Mutating an antibody Fv against the bacterial phosphocarrier protein HPr

The binder covers a largely polar, charged surface of HPr, formed mainly by parts of two helices and the loops beside them.

Target sequence: MKLEKSITIINKLGLHARAASKLVGTASRFESKIILNRSGQEADAKSIMSVLMLAASQGTELQITIKGADAEEAWDHVATLINNRFDEDE

Starting antibody Fv: VH: QVQLVQSGAEVKKPGASVKVSCKASGYTFTDHYMNWVRQAPGQGLEWMGDIYPENGDTQYDKKFQGRVTMTRDTSISTAYMELSRLRSDDTAVYYCARNATPRNPLGTFDVWGQGTTVTVSS VL: DIQMTQSPSFLSASVGDRVTITCRASQGISYFLAWYQQKPEKAPKRLIYAARSRPSGVPSRFSGSGSGTEFTLTISSLQPEDFATYYCQQYESLPTTFGQGTKLEIK

Co-folded model of the target and the binder:
């Protein structure tokens, strides 16, 4: 199964170290491959260094490609985390 | 092709120790937690603990804490489980099982060894 | 620790039957539930992970459903090779725990 989704980073600090660590922790629970894309720059959502190198700030739109049998569950958890601002107050 | 091959059956007396080996092939041994699961005759599956071969970190179920030691030798891609002070109710088949999710202790077991029967009797 | 309770413990059925096995968690585990099949004198084989995801090579007659605390494994049309013992596993938290098993026998 393959999902292609778009999502916007909405927390004030963006994908800084703490937010990136939470994203990697969430994505790593799933067997699907999860690839983030920022304007052509790809990152493995299961690699902390890959995610940090995107330098995605507040307002950045990401394309997310998820391939695998658990792709729908992976999207649900990743989207929830991002839309809850990585559990940050702002 | 991912494969886990375990050492052969063991017969032990109460009070002894047993060490079971599990040789991995077909994947990067250091990337996946290795789990040990046992099954007594006619009973269900019981998780004993895991080891992360990259650094040797272990986690043991409280039932086995103090009696189990899990180790590995990365040069030969082999994991070990040693159980000491054996009792008759330690008679079981002991399995090694690879965590399907790289670098994560939480996951399912996608590859299992063939099992090692350990019999503890007087 | 999260306790996993399967029902039924034993199930007798015929080739071609549709069967359902259930697994209940003592607390919420989201979707972090797997199903295994074990034949006599063999290691378990993974059938389902993430509650409903089927690995490559597992027949489509096996399906999983549920979330939270209640989960089911369904075999839509039993085949002779499906007579085995089935286990659920929660992997939401350590220690990972298994249900006590459901033995599926030929009627």
């Amino acid at each position: 199964m393959k999902l292609e989704k778009s999502i916007t980073i909405i927390n004030k600090l963006g994908l800084h170290a703490r937010a990136a660590s939470k994203l990697v922790g969430t994505a790593s629970r799933f067997e699907s491959k999860i690839i983030l894309n920022r304007s052509g720059q790809e990152a493995d959502a299961k690699s902390i260094m890959s995610v940090l190198m995107l330098a995605a700030s507040q307002g950045t739109e990401l394309q997310i490609t998820i391939k695998g049998a658990d792709a729908e569950e992976a999207w649900d958890h990743v989207a929830t985390l991002i839309n809850n601002r990585f559990d940050e107050d702002e | 092709q991912v494969q886990l091959v375990q050492s052969g059956a063991e017969v032990k007396k109460p009070g002894a120790s047993v060490k079971v080996s599990c040789k991995a092939s077909g994947y990067t041994f250091t990337d996946h937690y290795m789990n040990w699961v046992r099954q007594a005759p006619g009973q269900g599956l019981e998780w004993m603990g895991d080891i992360y071969p990259e650094n040797g970190d272990t986690q043991y179920d409280k039932k086995f804490q103090g009696r189990v030691t899990m180790t590995r030798d990365t040069s030969i891609s082999t994991a070990y489980m040693e159980l000491s002070r054996l009792r008759s109710d330690d008679t079981a088949v002991y399995y090694c099982a690879r965590n399907a999710t790289p670098r994560n202790p939480l996951g399912t077991f996608d590859v299992w060894g063939q099992g090692t029967t350990v019999t503890v009797s007087s | 620790d999260i306790q996993m309770t399967q029902s039924p413990s034993f199930l007798s059925a015929s080739v071609g039957d549709r069967v359902t096995i259930t697994c209940r968690a003592s607390q919420g585990i989201s979707y972090f539930l797997a199903w295994y099949q074990q034949k006599p004198e063999k290691a378990p084989k993974r059938l389902i992970y993430a509650a409903r995801s089927r690995p490559s090579g597992v027949p489509s007659r096996f399906s999983g459903s549920g979330s939270g605390t209640e989960f089911t494994l369904t075999i839509s049309s039993l085949q002779p090779e499906d007579f085995a013992t089935y286990y659920c596993q929660q992997y939401e938290s350590l220690p990972t725990t298994f249900g006590q098993g459901t033995k599926l026998e030929i009627k």

Every structure and outcome here is a computed prediction, untested by experiment. Binder residues are marked heavy or light and numbered sequentially along each chain; all others belong to HPr. Each variant is made from, and compared with, the best design so far, called the incumbent.

Variant 1. Per the model, light p.Tyr91Glu with light p.Glu92Asp probably impairs recognition of HPr. In the incumbent, the light Tyr91 backbone hydrogen-bonds to HPr Arg29, which light Glu92 only grazes. More acid near an arginine sounds attractive, but the variant yields no reliable bound structure, so the cause remains unclear.

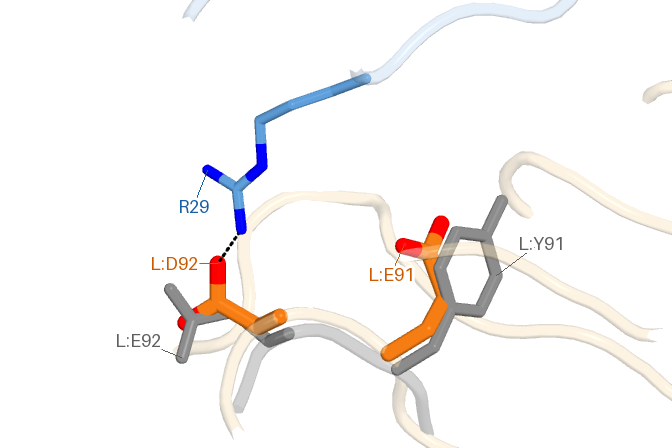
Light p.Tyr91Glu and p.Glu92Asp beside HPr Arg29, with old side chains gray, new ones orange and target residues blue. Throughout, dashed lines are the polar contacts of just the one model drawn; the text goes by what most predictions agree on, which may be fewer bonds.

Variant 2. Carrying light p.Phe32Glu and light p.Arg52Lys, the binder is predicted to attach far less firmly. Light Phe32 had rested against Arg29 and Phe30, while light Arg52 formed a salt bridge with Glu73. The variant cannot be placed confidently, but trading an aromatic packing surface for a carboxylate is a plausible cost.

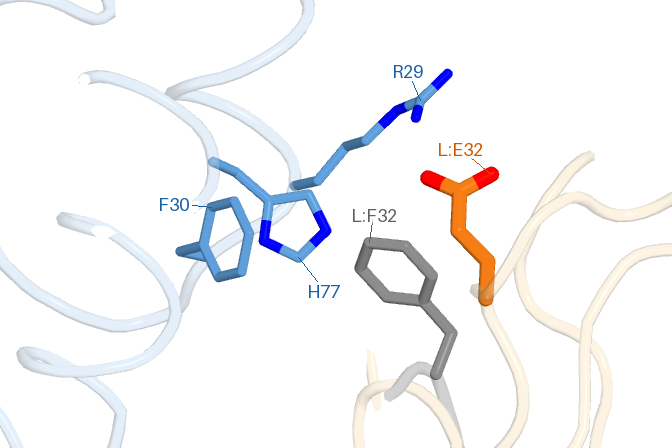
Light p.Phe32Glu with HPr Arg29, Phe30 and His77.

Variant 3. The light p.Arg52Thr, light p.Glu92Trp variant shows much poorer predicted binding. Threonine cannot reproduce the salt bridge to Glu73, and tryptophan adds bulk where glutamate only brushed Arg29. Either could hurt, and no dependable complex emerges to show which.

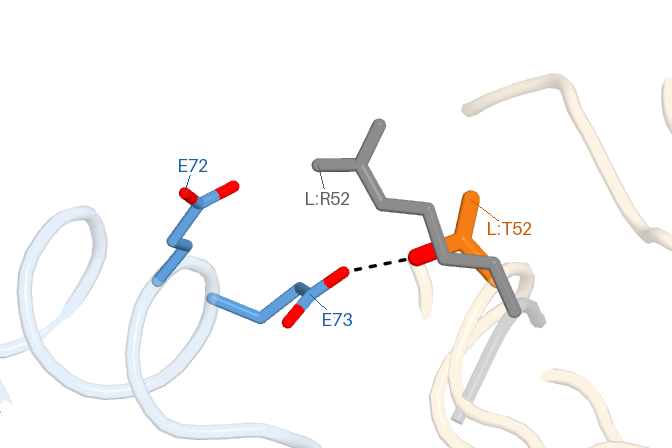
Light p.Arg52Thr with HPr Glu72 and Glu73.

Variant 4. For heavy p.Thr101Val with heavy p.Asn104Tyr, the computed verdict is beneficial, making this the incumbent. Both sit in CDR-H3. Valine nestles against Glu31, which threonine only skimmed. Tyrosine exchanges a hydrogen bond to the Ser28 backbone for packing across Gly25, Ser28 and Arg29. Broader surface contact probably helps, though neither mutation is isolated.

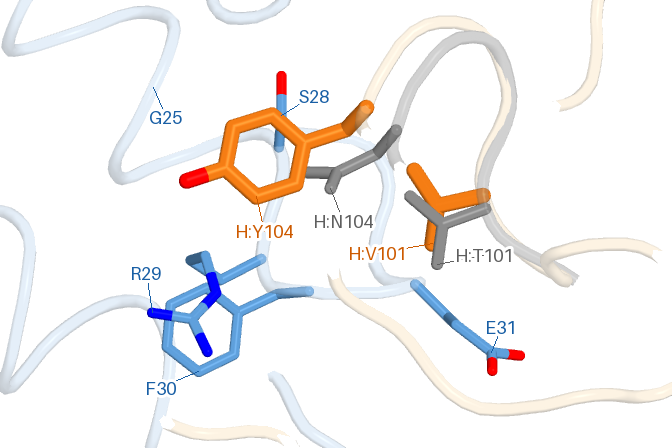
Heavy p.Asn104Tyr and p.Thr101Val with HPr Gly25, Ser28, Arg29 and Glu31.

Variant 5. Heavy p.Asn55Asp with heavy p.Val101Thr is classified by the model as affinity-reducing. Heavy position 55, in CDR-H2, has no stable contact either way. Threonine replaces valine's packing on Glu31 with glancing contacts from Ser28 to Glu31, which may explain the decline even though light Tyr49 gains contact with Ala69.

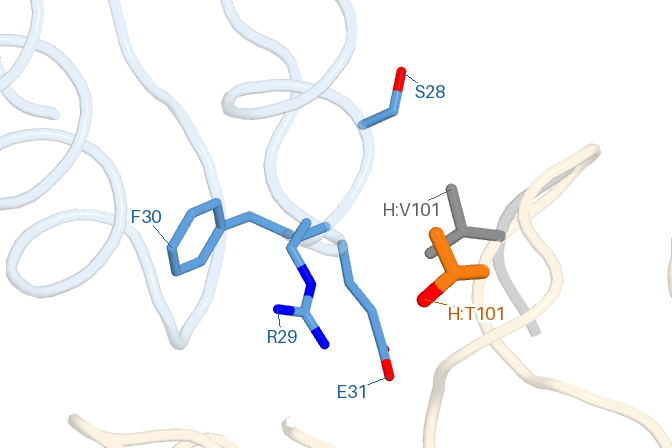
Heavy p.Val101Thr with HPr Ser28 through Glu31.

Variant 6. With heavy p.Tyr104Trp and light p.Tyr31His, the modelled Fv seems to bind more strongly than the incumbent, and replaces it. The partners stay the same: Gly25, Ser28 and Arg29 for heavy Trp104, and Glu73 and His77 for light His31 in CDR-L1. The larger indole may cover the helix better, but histidine could also contribute.

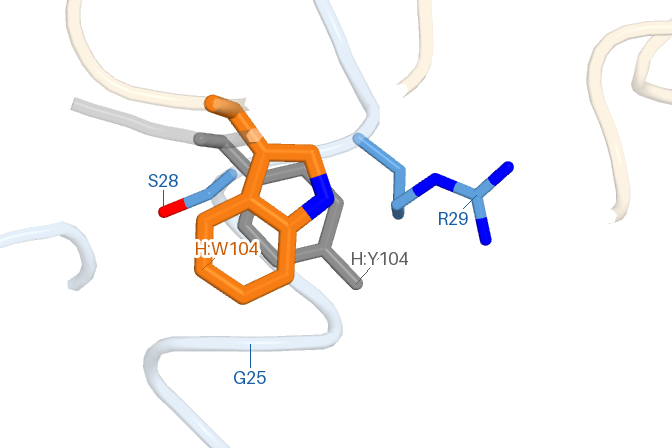
Heavy p.Tyr104Trp with HPr Gly25, Ser28 and Arg29.

Variant 7. Per the model, light p.His31Tyr with light p.Tyr49Thr probably impairs recognition severely. Light Tyr31 keeps His77 but loses Glu73. At light framework position 49, a ring lying against Glu31 and Asp70 gives way to a threonine that scarcely reaches Glu31. New packing between light Ala50 and Glu73 apparently fails to compensate.

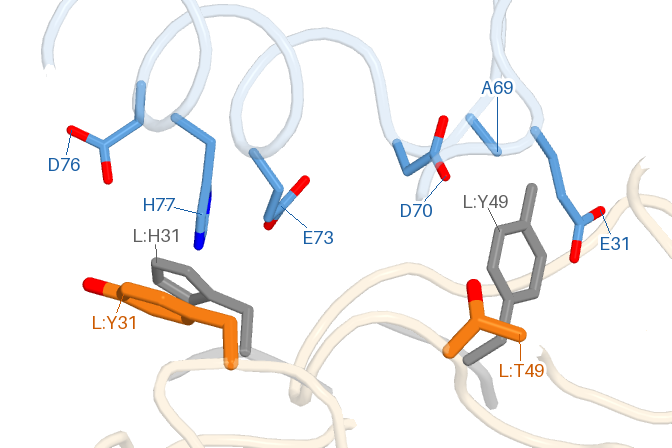
Light p.His31Tyr and p.Tyr49Thr with HPr Glu31, Asp70, Glu73 and His77.

Variant 8. Carrying heavy p.Val101Thr and light p.His31Tyr, the binder is expected to attach far less firmly. Threonine still meets Glu31, and tyrosine still meets Glu73 and His77, so the contacts do not explain the drop.

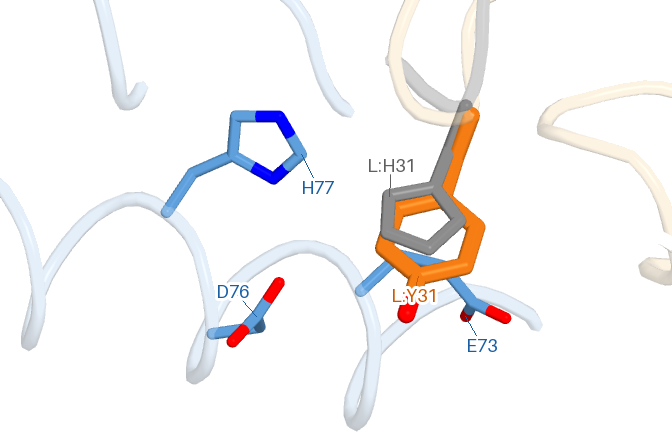
Light p.His31Tyr with HPr Glu73, Asp76 and His77.

Variant 9. The heavy p.Val101Thr, heavy p.Trp104Tyr variant shows poorer predicted binding. Threonine loosens the contact with Glu31, the smaller ring loses Gly25, and heavy Leu106 leaves Arg29. Heavy Thr108 gains a hydrogen bond to Glu31, but the lost packing seems to matter more.

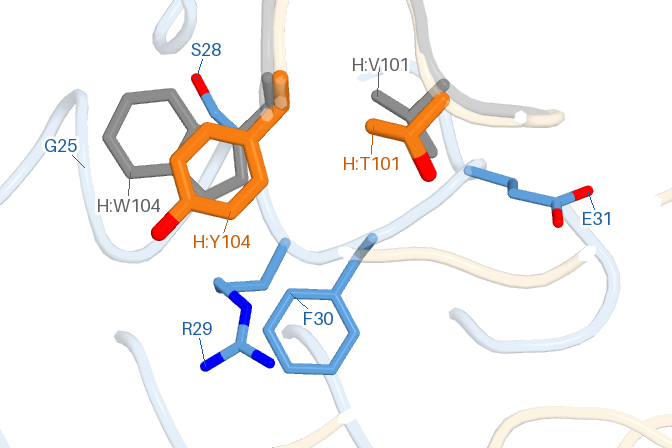
Heavy p.Trp104Tyr and p.Val101Thr with HPr Gly25, Ser28, Arg29 and Glu31.

Variant 10. For light p.His31Tyr with light p.Arg52Lys, the computed verdict is detrimental. Tyrosine retains Glu73 and His77, lysine preserves arginine's salt bridges to Glu72 and Glu73, and heavy Thr108 gains a hydrogen bond to Glu31. These contacts leave the loss unexplained.

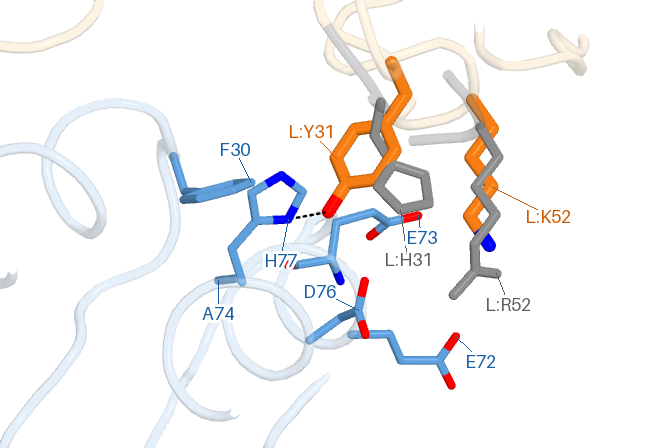
Light p.His31Tyr and p.Arg52Lys with HPr Glu72, Glu73 and His77.

Variant 11. Heavy p.Val101Thr with light p.Tyr49Thr is classified by the model as affinity-enhancing and becomes the incumbent. Light Thr49 sits against Ala69 instead of Glu31 and Asp70. Heavy Ala100 and heavy Pro102 join heavy Thr101 around Glu31, and light Ala50 meets Glu73. Meanwhile, heavy Trp104 loses Gly25, light Arg52 its bridge to Glu72, and light Ser53 its hydrogen bond to the Ala69 backbone. Each mutation has appeared in losing variants, so context probably matters: removing the ring may let a threonine-bearing CDR-H3 settle around Glu31.

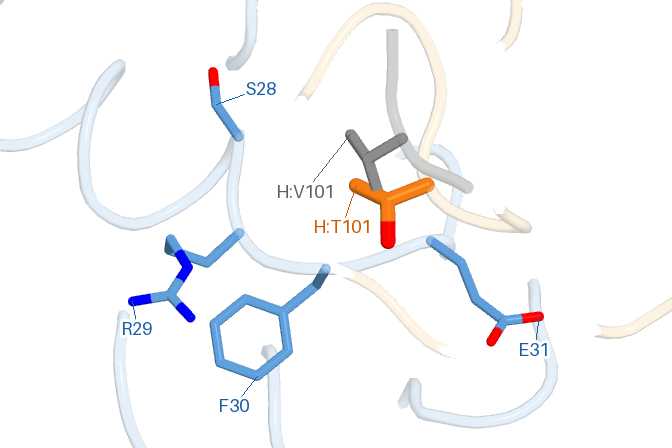
Heavy p.Val101Thr with HPr Ser28 through Glu31.

Variant 12. With light p.His31Tyr and light p.Ser53Ala, the modelled Fv seems to bind about as strongly as the incumbent, which stays. Tyrosine makes fuller contact with His77, while alanine, like serine, only skims Ala69, Asp70 and Glu73. Both positions look peripheral in this arrangement.

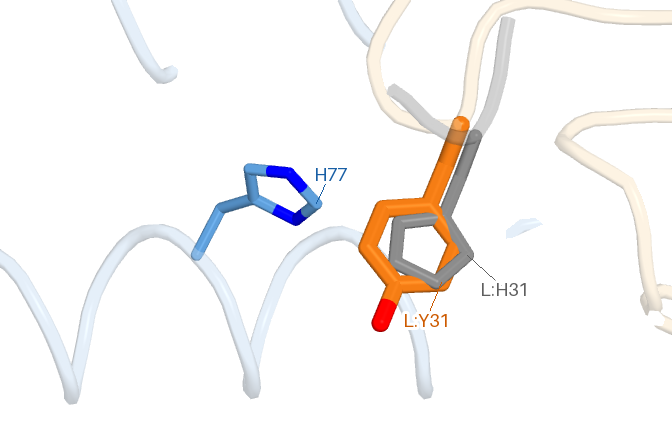
Light p.His31Tyr with HPr His77.

Variant 13. Per the model, heavy p.Ala100Asp with heavy p.Pro102Val probably impairs recognition severely. Both original residues lie against Glu31, and the variant has no trustworthy placement. Aspartate may repel that glutamate, and losing proline may loosen the loop.

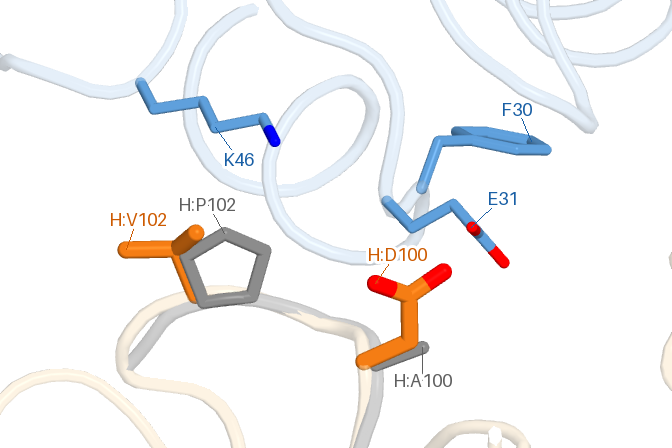
Heavy p.Ala100Asp and p.Pro102Val, overlaid on the incumbent's pose, with HPr Phe30, Glu31 and Lys46.

Variant 14. Carrying heavy p.Thr101Asn and light p.Arg52Tyr, the binder is predicted to attach far less firmly. Asparagine keeps Glu31 and adds a hydrogen bond to the Ser28 backbone, though heavy Pro102 loses Glu31. Tyrosine touches Glu73 but, being neutral, cannot replace arginine's salt bridges to Glu73 and Asp76, a likely cost.

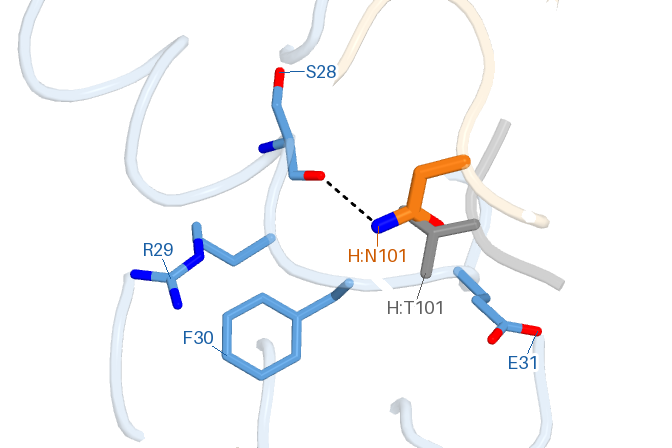
Heavy p.Thr101Asn with HPr Ser28 through Glu31.

Variant 15. The light p.His31Leu, light p.Thr49Arg variant shows much poorer predicted binding. Leucine rests on His77, and arginine keeps Ala69 while adding a salt bridge to Glu31. These apparent gains do not explain the outcome, although crowding another positive charge near light Arg46, already paired with Glu31, might.

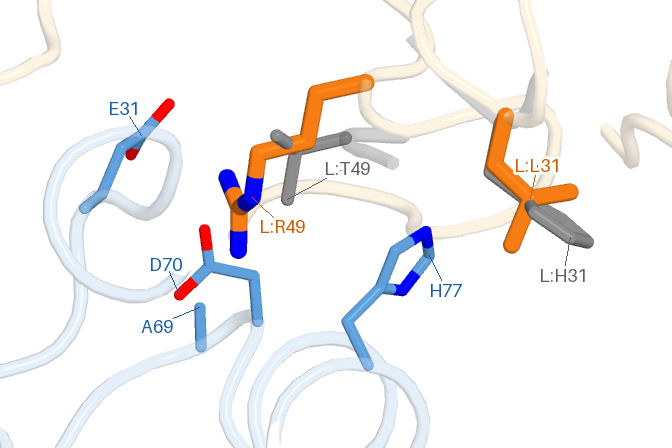
Light p.Thr49Arg and p.His31Leu with HPr Glu31, Ala69, Asp70 and His77.

Variant 16. For heavy p.Thr101Val with light p.Ser30Gly, the computed verdict is strongly detrimental. The mutated positions keep their contacts, firm with Glu31 and faint with His77 respectively. Elsewhere, heavy Trp104 regains Gly25, light His31 hydrogen-bonds to His77, and light Ser53 to the Ala69 backbone. However, heavy Pro102 loses Glu31 and light Thr49 loses Ala69, suggesting that the fit reached in variant 11 partly unravels.

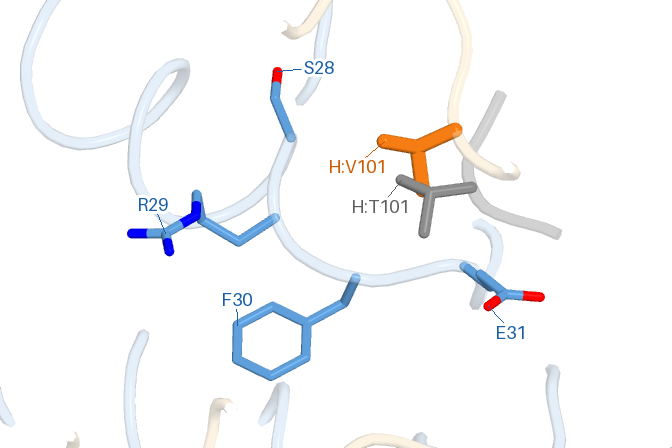
Heavy p.Thr101Val with HPr Ser28 through Glu31.

Variant 11 is the best design overall, predicted to bind far better than the start. It carries heavy p.Asn104Trp, light p.Tyr31His and light p.Tyr49Thr, with heavy position 101 back at threonine, and its interface is modelled with confidence.

Final sequence: VH: QVQLVQSGAEVKKPGASVKVSCKASGYTFTDHYMNWVRQAPGQGLEWMGDIYPENGDTQYDKKFQGRVTMTRDTSISTAYMELSRLRSDDTAVYYCARNATPRWPLGTFDVWGQGTTVTVSS VL: DIQMTQSPSFLSASVGDRVTITCRASQGISHFLAWYQQKPEKAPKRLITAARSRPSGVPSRFSGSGSGTEFTLTISSLQPEDFATYYCQQYESLPTTFGQGTKLEIK

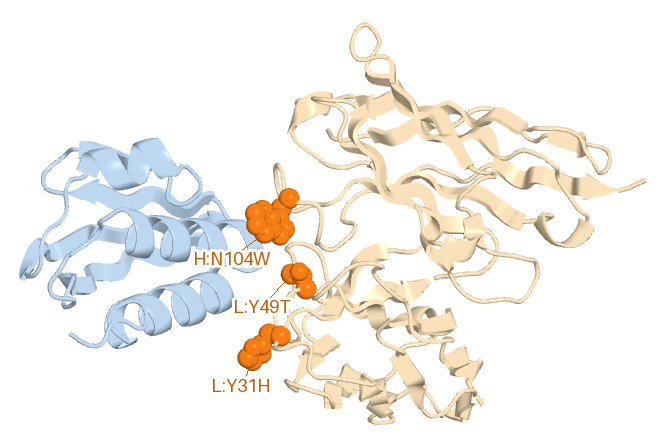
The final complex, with HPr pale blue, the binder pale orange and side chains that differ from the start as orange spheres.

The predictions favor close packing around HPr Ser28 through Glu31. That means a broad aromatic, preferably tryptophan, at heavy 104, the light Phe32 ring against Arg29 and Phe30, and backbone hydrogen bonds from light Tyr91 and light Glu92 to Arg29. Glu31 is best served by compact, uncharged heavy Ala100, heavy Thr101 and heavy Pro102, plus a salt bridge from light Arg46. On the other helix, Glu73 and Asp76 favor arginine at light 52; every variant replacing it fares worse, although always alongside another mutation.

Heavy 101 and light 49 appear best chosen together, with valine suiting tyrosine and paired threonines doing better still. The predictions discourage new acids at heavy 100, light 32 or light 91, and arginine at light 49, again judging from paired mutations. On this surface, an extra hydrogen bond or salt bridge does not by itself signal better predicted binding.